# Editing a nanobody against a barstar-like protein

The starting design was a 117-residue nanobody with no settled place on its target: the model could not dock it with confidence. That target was a barstar (barnase inhibitor) domain-containing protein from an unclassified Olsenella, possibly a single domain of it.

Target sequence: MKKVELRESALGGPEELHALLARELGFPTYYGGNLSALADCLEELAAPTRITLEQDGSRRGDGSWFDRARAVIERSGIQNPTLEVVIHA

Starting nanobody: QVQLQESGGGLVQPGGSLRLSCAASGSTSSIYVMGWYRQAPGKQRELVAAINSYGSTLYADSVKGRFTISRDNAKNTVYLQMNSLKPEDTAVYYCTARLFGEPHEYWGQGTQVTVSS

The predicted pose of the binder on its target:
Amino acid sequence: MKKVELRESALGGPEELHALLARELGFPTYYGGNLSALADCLEELAAPTRITLEQDGSRRGDGSWFDRARAVIERSGIQNPTLEVVIHA
Amino acid sequence: QVQLQESGGGLVQPGGSLRLSCAASGSTSSIYVMGWYRQAPGKQRELVAAINSYGSTLYADSVKGRFTISRDNAKNTVYLQMNSLKPEDTAVYYCTARLFGEPHEYWGQGTQVTVSS
């Protein structure tokens, strides 16, 4: 089981979120770092994976980017049976 | 290995409400996603709503804002609250469950929902 924790308070922006996921989940080197690419890569995961999102409303900058990424990750966890998504808010 | 029992279907007038329930039994410890599909006569089966064991939800655009899915993990039961029902919501509604790590979905027998004046 591969496990990744995304803590809203620890991420400065969408670039950091994409970089963390690409590194921890082994996304291809051509990964585009956008929500469409994220959805594609998450839906293609073949090994058991858990992503935990810790959301407390404390992130800096435009808060809607974390909400948009969360929505994509949640949808992917419902669509891909090997991806478990846990939300702590 | 998982059995699903739906209830709560029936006949209702346009604008009315129904609440569907689906209880899972058998080998339920690994159930990760539960949801509802529907199929109208002559149409393909479509996803209505789904919910994972942590409360994340997904809705079809056609029902968003009108239907609400919820889940009681202790009872392995999923609910679909259907408000503002329209004639186009008339269909057989099927409960589904999927275990973590398995692509196979378990299906209930279906419950008829008819929206008609």

All structures here were predicted, and every effect on binding was judged from a model's assessment of the interface rather than measured. Residues are numbered sequentially along each chain, not by an antibody scheme. Each round edited the working design, the best one up to that point.

## Round 1: R98Y

R98Y, in the binder's CDR3 loop, scored below the starting design. A flexible, positive side chain became a neutral ring, but neither version docked reliably, so contacts could not explain the drop.

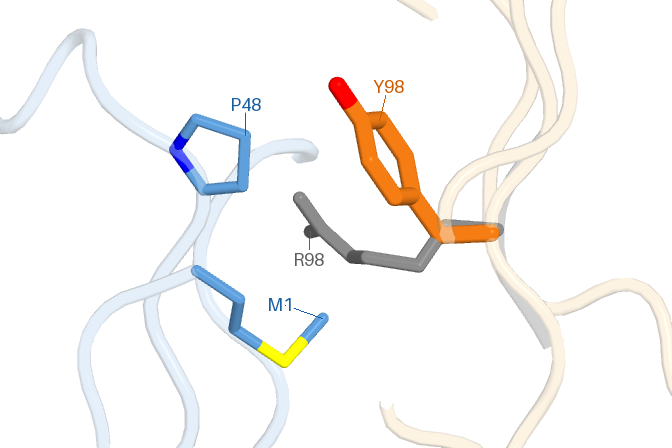
R98Y near target M1 and P48, with the old binder overlaid on the new pose, the old side chain gray, the new one orange and target residues blue. These views use one predicted model apiece and draw its polar contacts as dashes; only those that persist from model to model count as bonds in the text.

## Round 2: Y54R

With Y54R in CDR2, predicted affinity was lower. The binder traded a ring for a positive charge and still had no dependable position on the target.

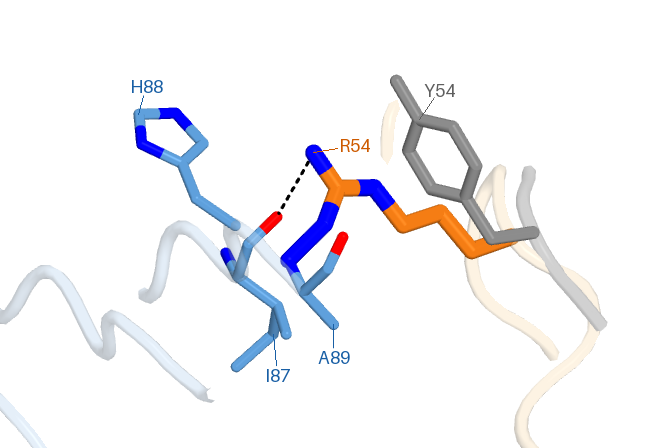
Y54R near target I87, H88 and A89, with the old binder overlaid on the new pose.

## Round 3: R98I

R98I ranked lower than the start. Branched, hydrophobic isoleucine left the docking unresolved, as tyrosine had, so the arginine stayed.

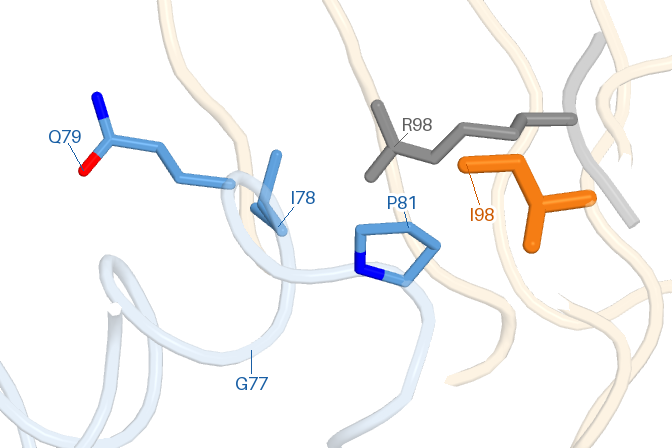
R98I with target G77, I78, Q79 and P81.

## Round 4: S56N

Replacing a small CDR2 hydroxyl with an amide, S56N, lowered predicted affinity. The placement remained too uncertain to say why.

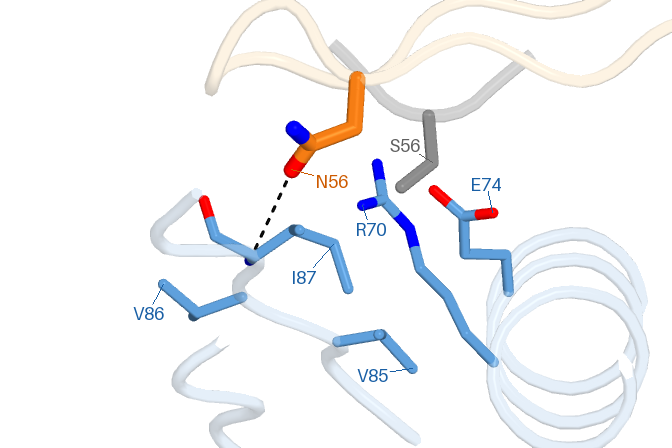
S56N with target R70, E74 and V85 to I87.

## Round 5: F100Y

F100Y in CDR3 scored far above the start and became the working design. The edit added only a hydroxyl, yet the nanobody now had a well-defined pose. Y100 lay against E84 and V86 on a target strand and hydrogen-bonded to the backbone of V85. The hydroxyl probably fixed the ring in place through a bond that phenylalanine's side chain cannot make.

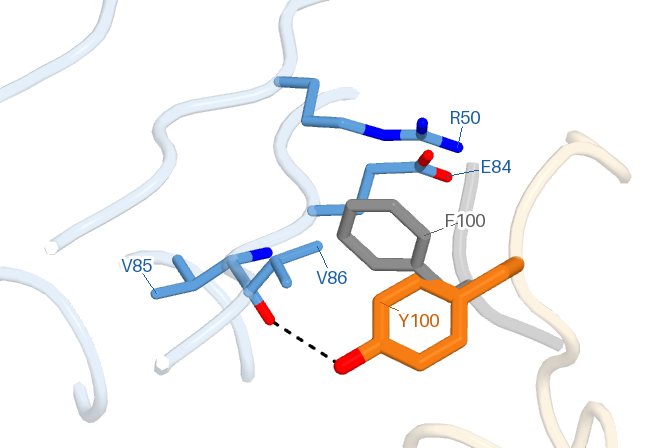
F100Y with target R50, E84, V85 and V86, the old binder overlaid on the new pose.

## Round 6: Y54Q

Y54Q ranked far lower than the working design. The binder's Y54 had rested on target V86 and I87 and hydrogen-bonded to the I87 backbone, whereas glutamine kept only the packing against I87. Elsewhere, binder Y32 lost its hold on target V85, and binder S56 parted from target E74. The tyrosine seemed to steady its neighbours too.

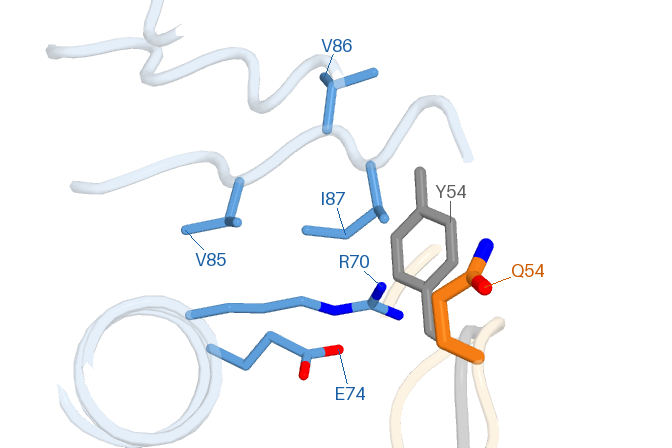
Y54Q with target R70, E74 and V85 to I87.

## Round 7: N52V and Y100V

Together, N52V in CDR2 and Y100V sent predicted affinity sharply lower. N52 had hydrogen-bonded to E74 and touched I78 on the target's helix, while Y100 had held the strand. Valine side chains can make neither hydrogen bond, and the pose became uncertain. The loss could not be divided between the edits.

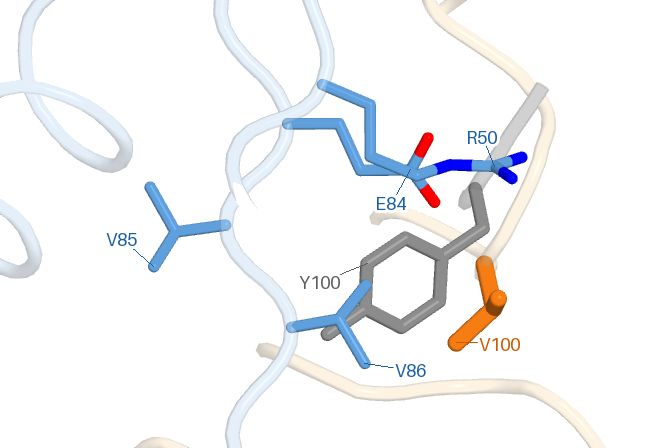
Y100V with target R50, E84, V85 and V86.

## Round 8: Y54P

Y54P scored far below the working design. Proline still met target I87 but gave up V86 and the backbone hydrogen bond. Binder Y32 again let go of V85, and binder V33 lost target I78. Like glutamine, proline apparently could not replace tyrosine's broad face and distant hydroxyl.

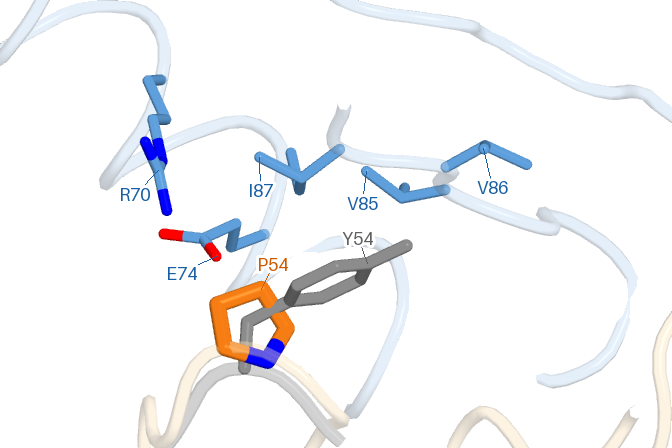
Y54P with target R70, E74 and V85 to I87.

## Round 9: Y32M

Predicted affinity was much lower with Y32M in CDR1. The tyrosine had bridged the target's helix and strand, touching G77, E84 and V85 and hydrogen-bonding to the V85 backbone. With flexible methionine, which has neither ring nor hydroxyl, the model could no longer place the binder reliably.

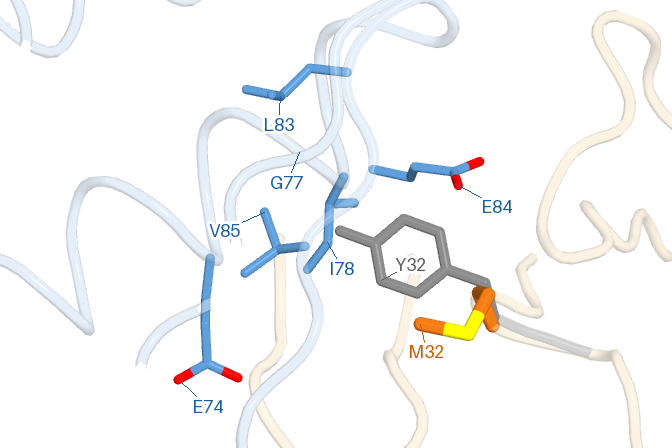
Y32M overlaid on the earlier design's pose, with target G77, I78, E84 and V85.

## Round 10: Y54N

Y54N also ranked far lower, and the docking became uncertain. Asparagine can form hydrogen bonds, but it was probably too short to reach the target's I87 backbone and cover V86 as tyrosine had.

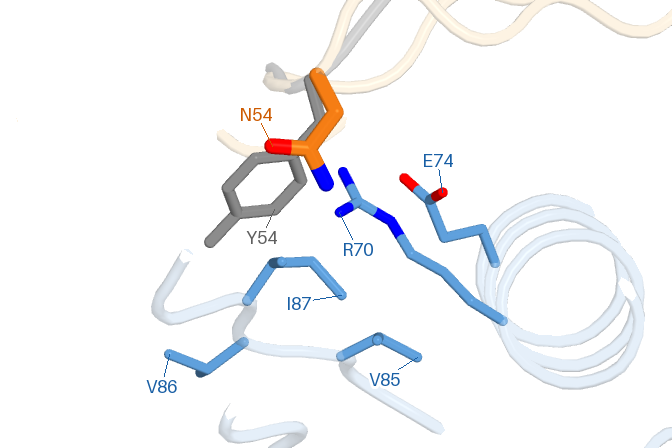
Y54N overlaid on the earlier design's pose, with target E74 and V85 to I87.

## Round 11: Y100P

Y100P scored below the working design. Proline only grazed target E84, losing the V86 contact and the bond to the V85 backbone. Its compact ring presumably lacked the reach, and it has no hydroxyl to offer.

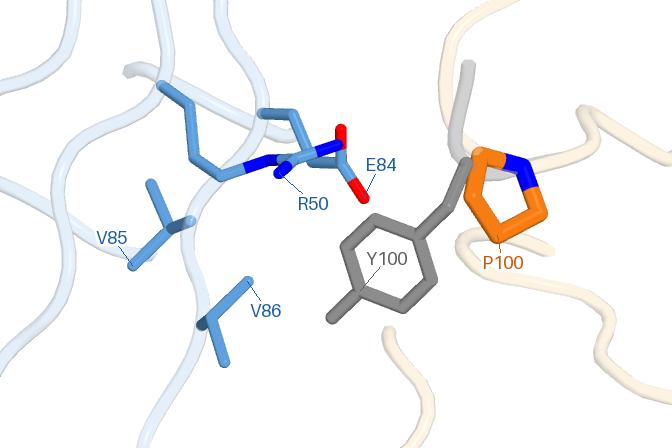
Y100P with target R50, E84, V85 and V86.

## Round 12: P103F

P103F in CDR3 raised predicted affinity and joined F100Y in the working design. The proline had made no consistent contact, whereas phenylalanine spread across target M1, P48, T82 and E84. Methionine, proline and the carbon portions of the other side chains offer a good seat for a ring. That extra buried surface probably outweighed the loss of binder R98's hydrogen bond to the target's I78 backbone.

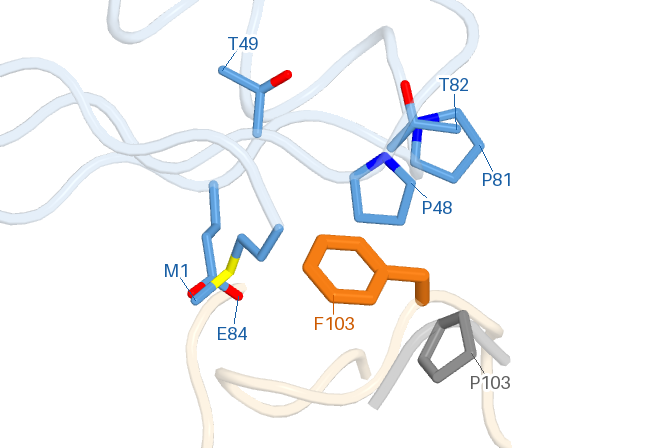
P103F with target M1, P48, T82 and E84.

## Round 13: Y54N and S56E

The pairing of Y54N with S56E ranked lower than the new working design. N54 only brushed target R70, E74 and I87, giving up tyrosine's packing and backbone bond. Where serine had touched E74, E56 also reached I78 and formed a salt bridge with target R75, but brought its negative charge close to that of E74. Binder R98 regained its I78 bond, and Y100 stopped packing against V85.

Y54N alone had cost more in round 10, but on a different background, so the effect of S56E remained unclear.

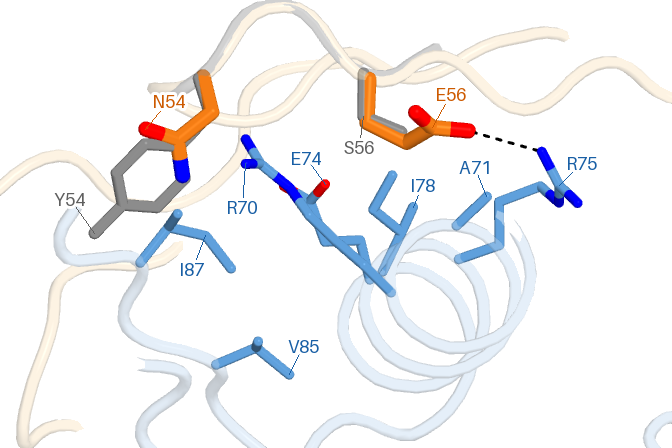
S56E and Y54N with target R70, E74, R75, I78 and I87.

## Round 14: Y100N

With Y100N, predicted affinity fell steeply. Tyrosine had covered target E84, V85 and V86 and bonded to the V85 backbone. Asparagine kept only E84, and binder Y32 slipped off target G77. Taken with the phenylalanine and proline results, this suggested that the position needed both a ring and a polar tip.

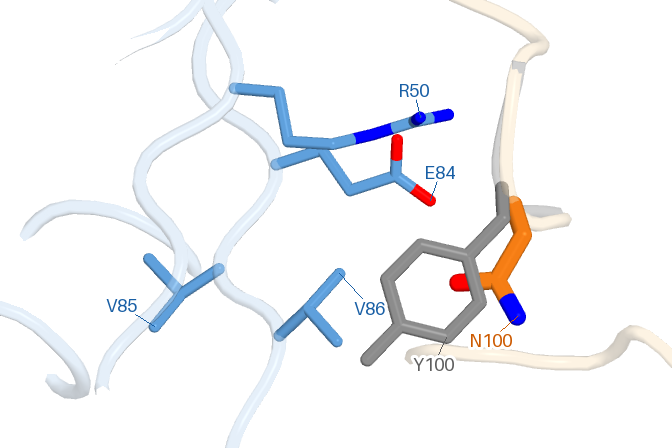
Y100N with target R50, E84, V85 and V86.

## Round 15: Y32W and V33I

Y32W and V33I, both enlargements in CDR1, together scored below the working design. W32 kept contact with target G77, E84 and V85 but lacked the backbone hydrogen bond, while I33 met I78 as valine had. Binder N52 lost I78, and R98 exchanged a bond to the target's N80 backbone for one to I78. The missing tyrosine bond was a plausible cause, though neither edit was tried alone.

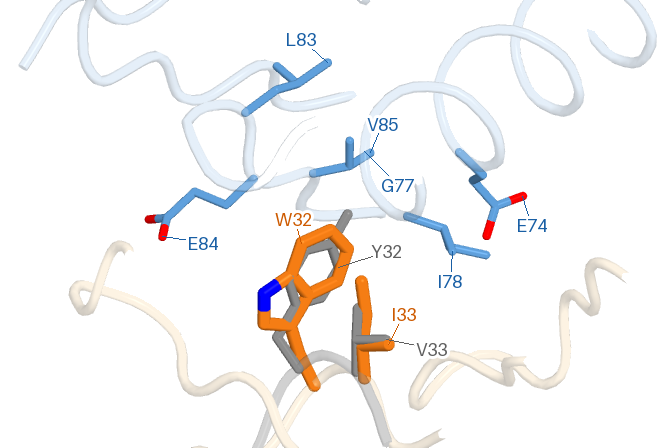
Y32W and V33I with target G77, I78, E84 and V85.

## Round 16: Y32F

Y32F, which removed just a hydroxyl, ranked far lower. Phenylalanine touched only target E84, losing G77, V85 and the backbone bond. Binder Y100 also lost its packing against V85, and R98's renewed bond to I78 did not compensate. As at position 100, the hydroxyl appeared to anchor the ring, consistent with the methionine and tryptophan results.

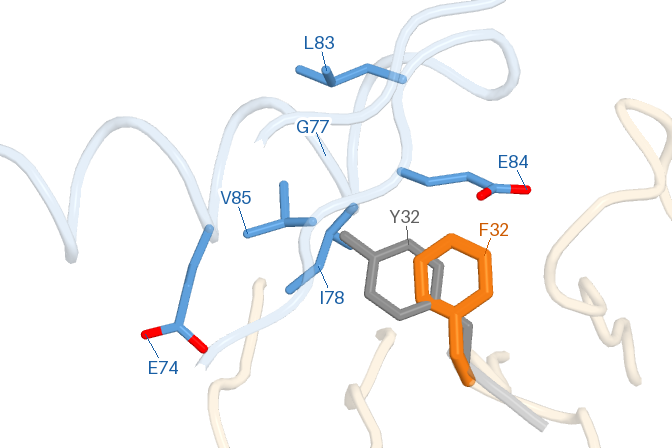
Y32F with target G77, I78, E84 and V85.

## Round 17: S53V and S56T

Predicted affinity was higher with S53V and S56T in CDR2, and both were kept. Position 53 made no lasting target contact before or after. S56 had simply touched target E74, while T56 also hydrogen-bonded to it and reached I78. Threonine's hydroxyl suits the acid and its methyl suits the isoleucine, making it the likelier contributor, although the edits were never separated.

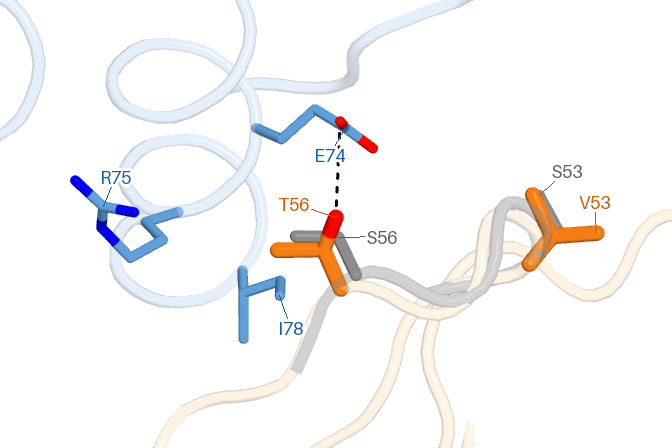
S56T and S53V with target E74, R75 and I78.

## The final design

The best design overall carried S53V, S56T, F100Y and P103F. It scored far above the start, with a confidently predicted interface.

Final nanobody: QVQLQESGGGLVQPGGSLRLSCAASGSTSSIYVMGWYRQAPGKQRELVAAINVYGTTLYADSVKGRFTISRDNAKNTVYLQMNSLKPEDTAVYYCTARLYGEFHEYWGQGTQVTVSS

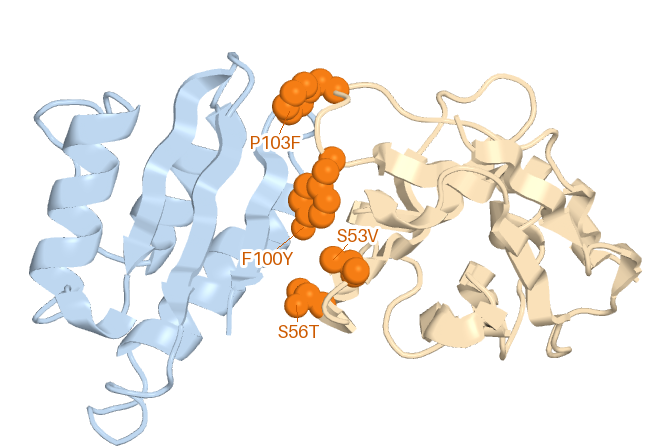
The final complex, with the target pale blue, the binder pale orange and side chains that differ from the start as orange spheres.

## What this target wants

Above all, the predictions favored binder tyrosines at 32, 54 and 100 along the target's E84 to I87 strand. Their rings covered it, while Y32 and Y100 hydrogen-bonded to the V85 backbone and Y54 to that of I87. Every variant lacking one ranked lower than its counterpart, even with phenylalanine in its place.

Along the target's helix, the favored design offered small, neutral hydrogen-bond donors, N52 and T56, to E74. It surrounded target I78 with those residues and hydrophobic V33 and L58. In CDR3, a ring at 103 was preferred over proline for the patch around target M1 and P48. Binder R98 bonded to the backbone of target G77, N80 and P81, and the backbone of binder G101 bonded to target E84, though these roles were not tested by editing the docked design.

The predictions argued against shrinking the tyrosines or removing their hydroxyls and, less firmly, against replacing R98 with an uncharged residue or putting an acid beside target E74.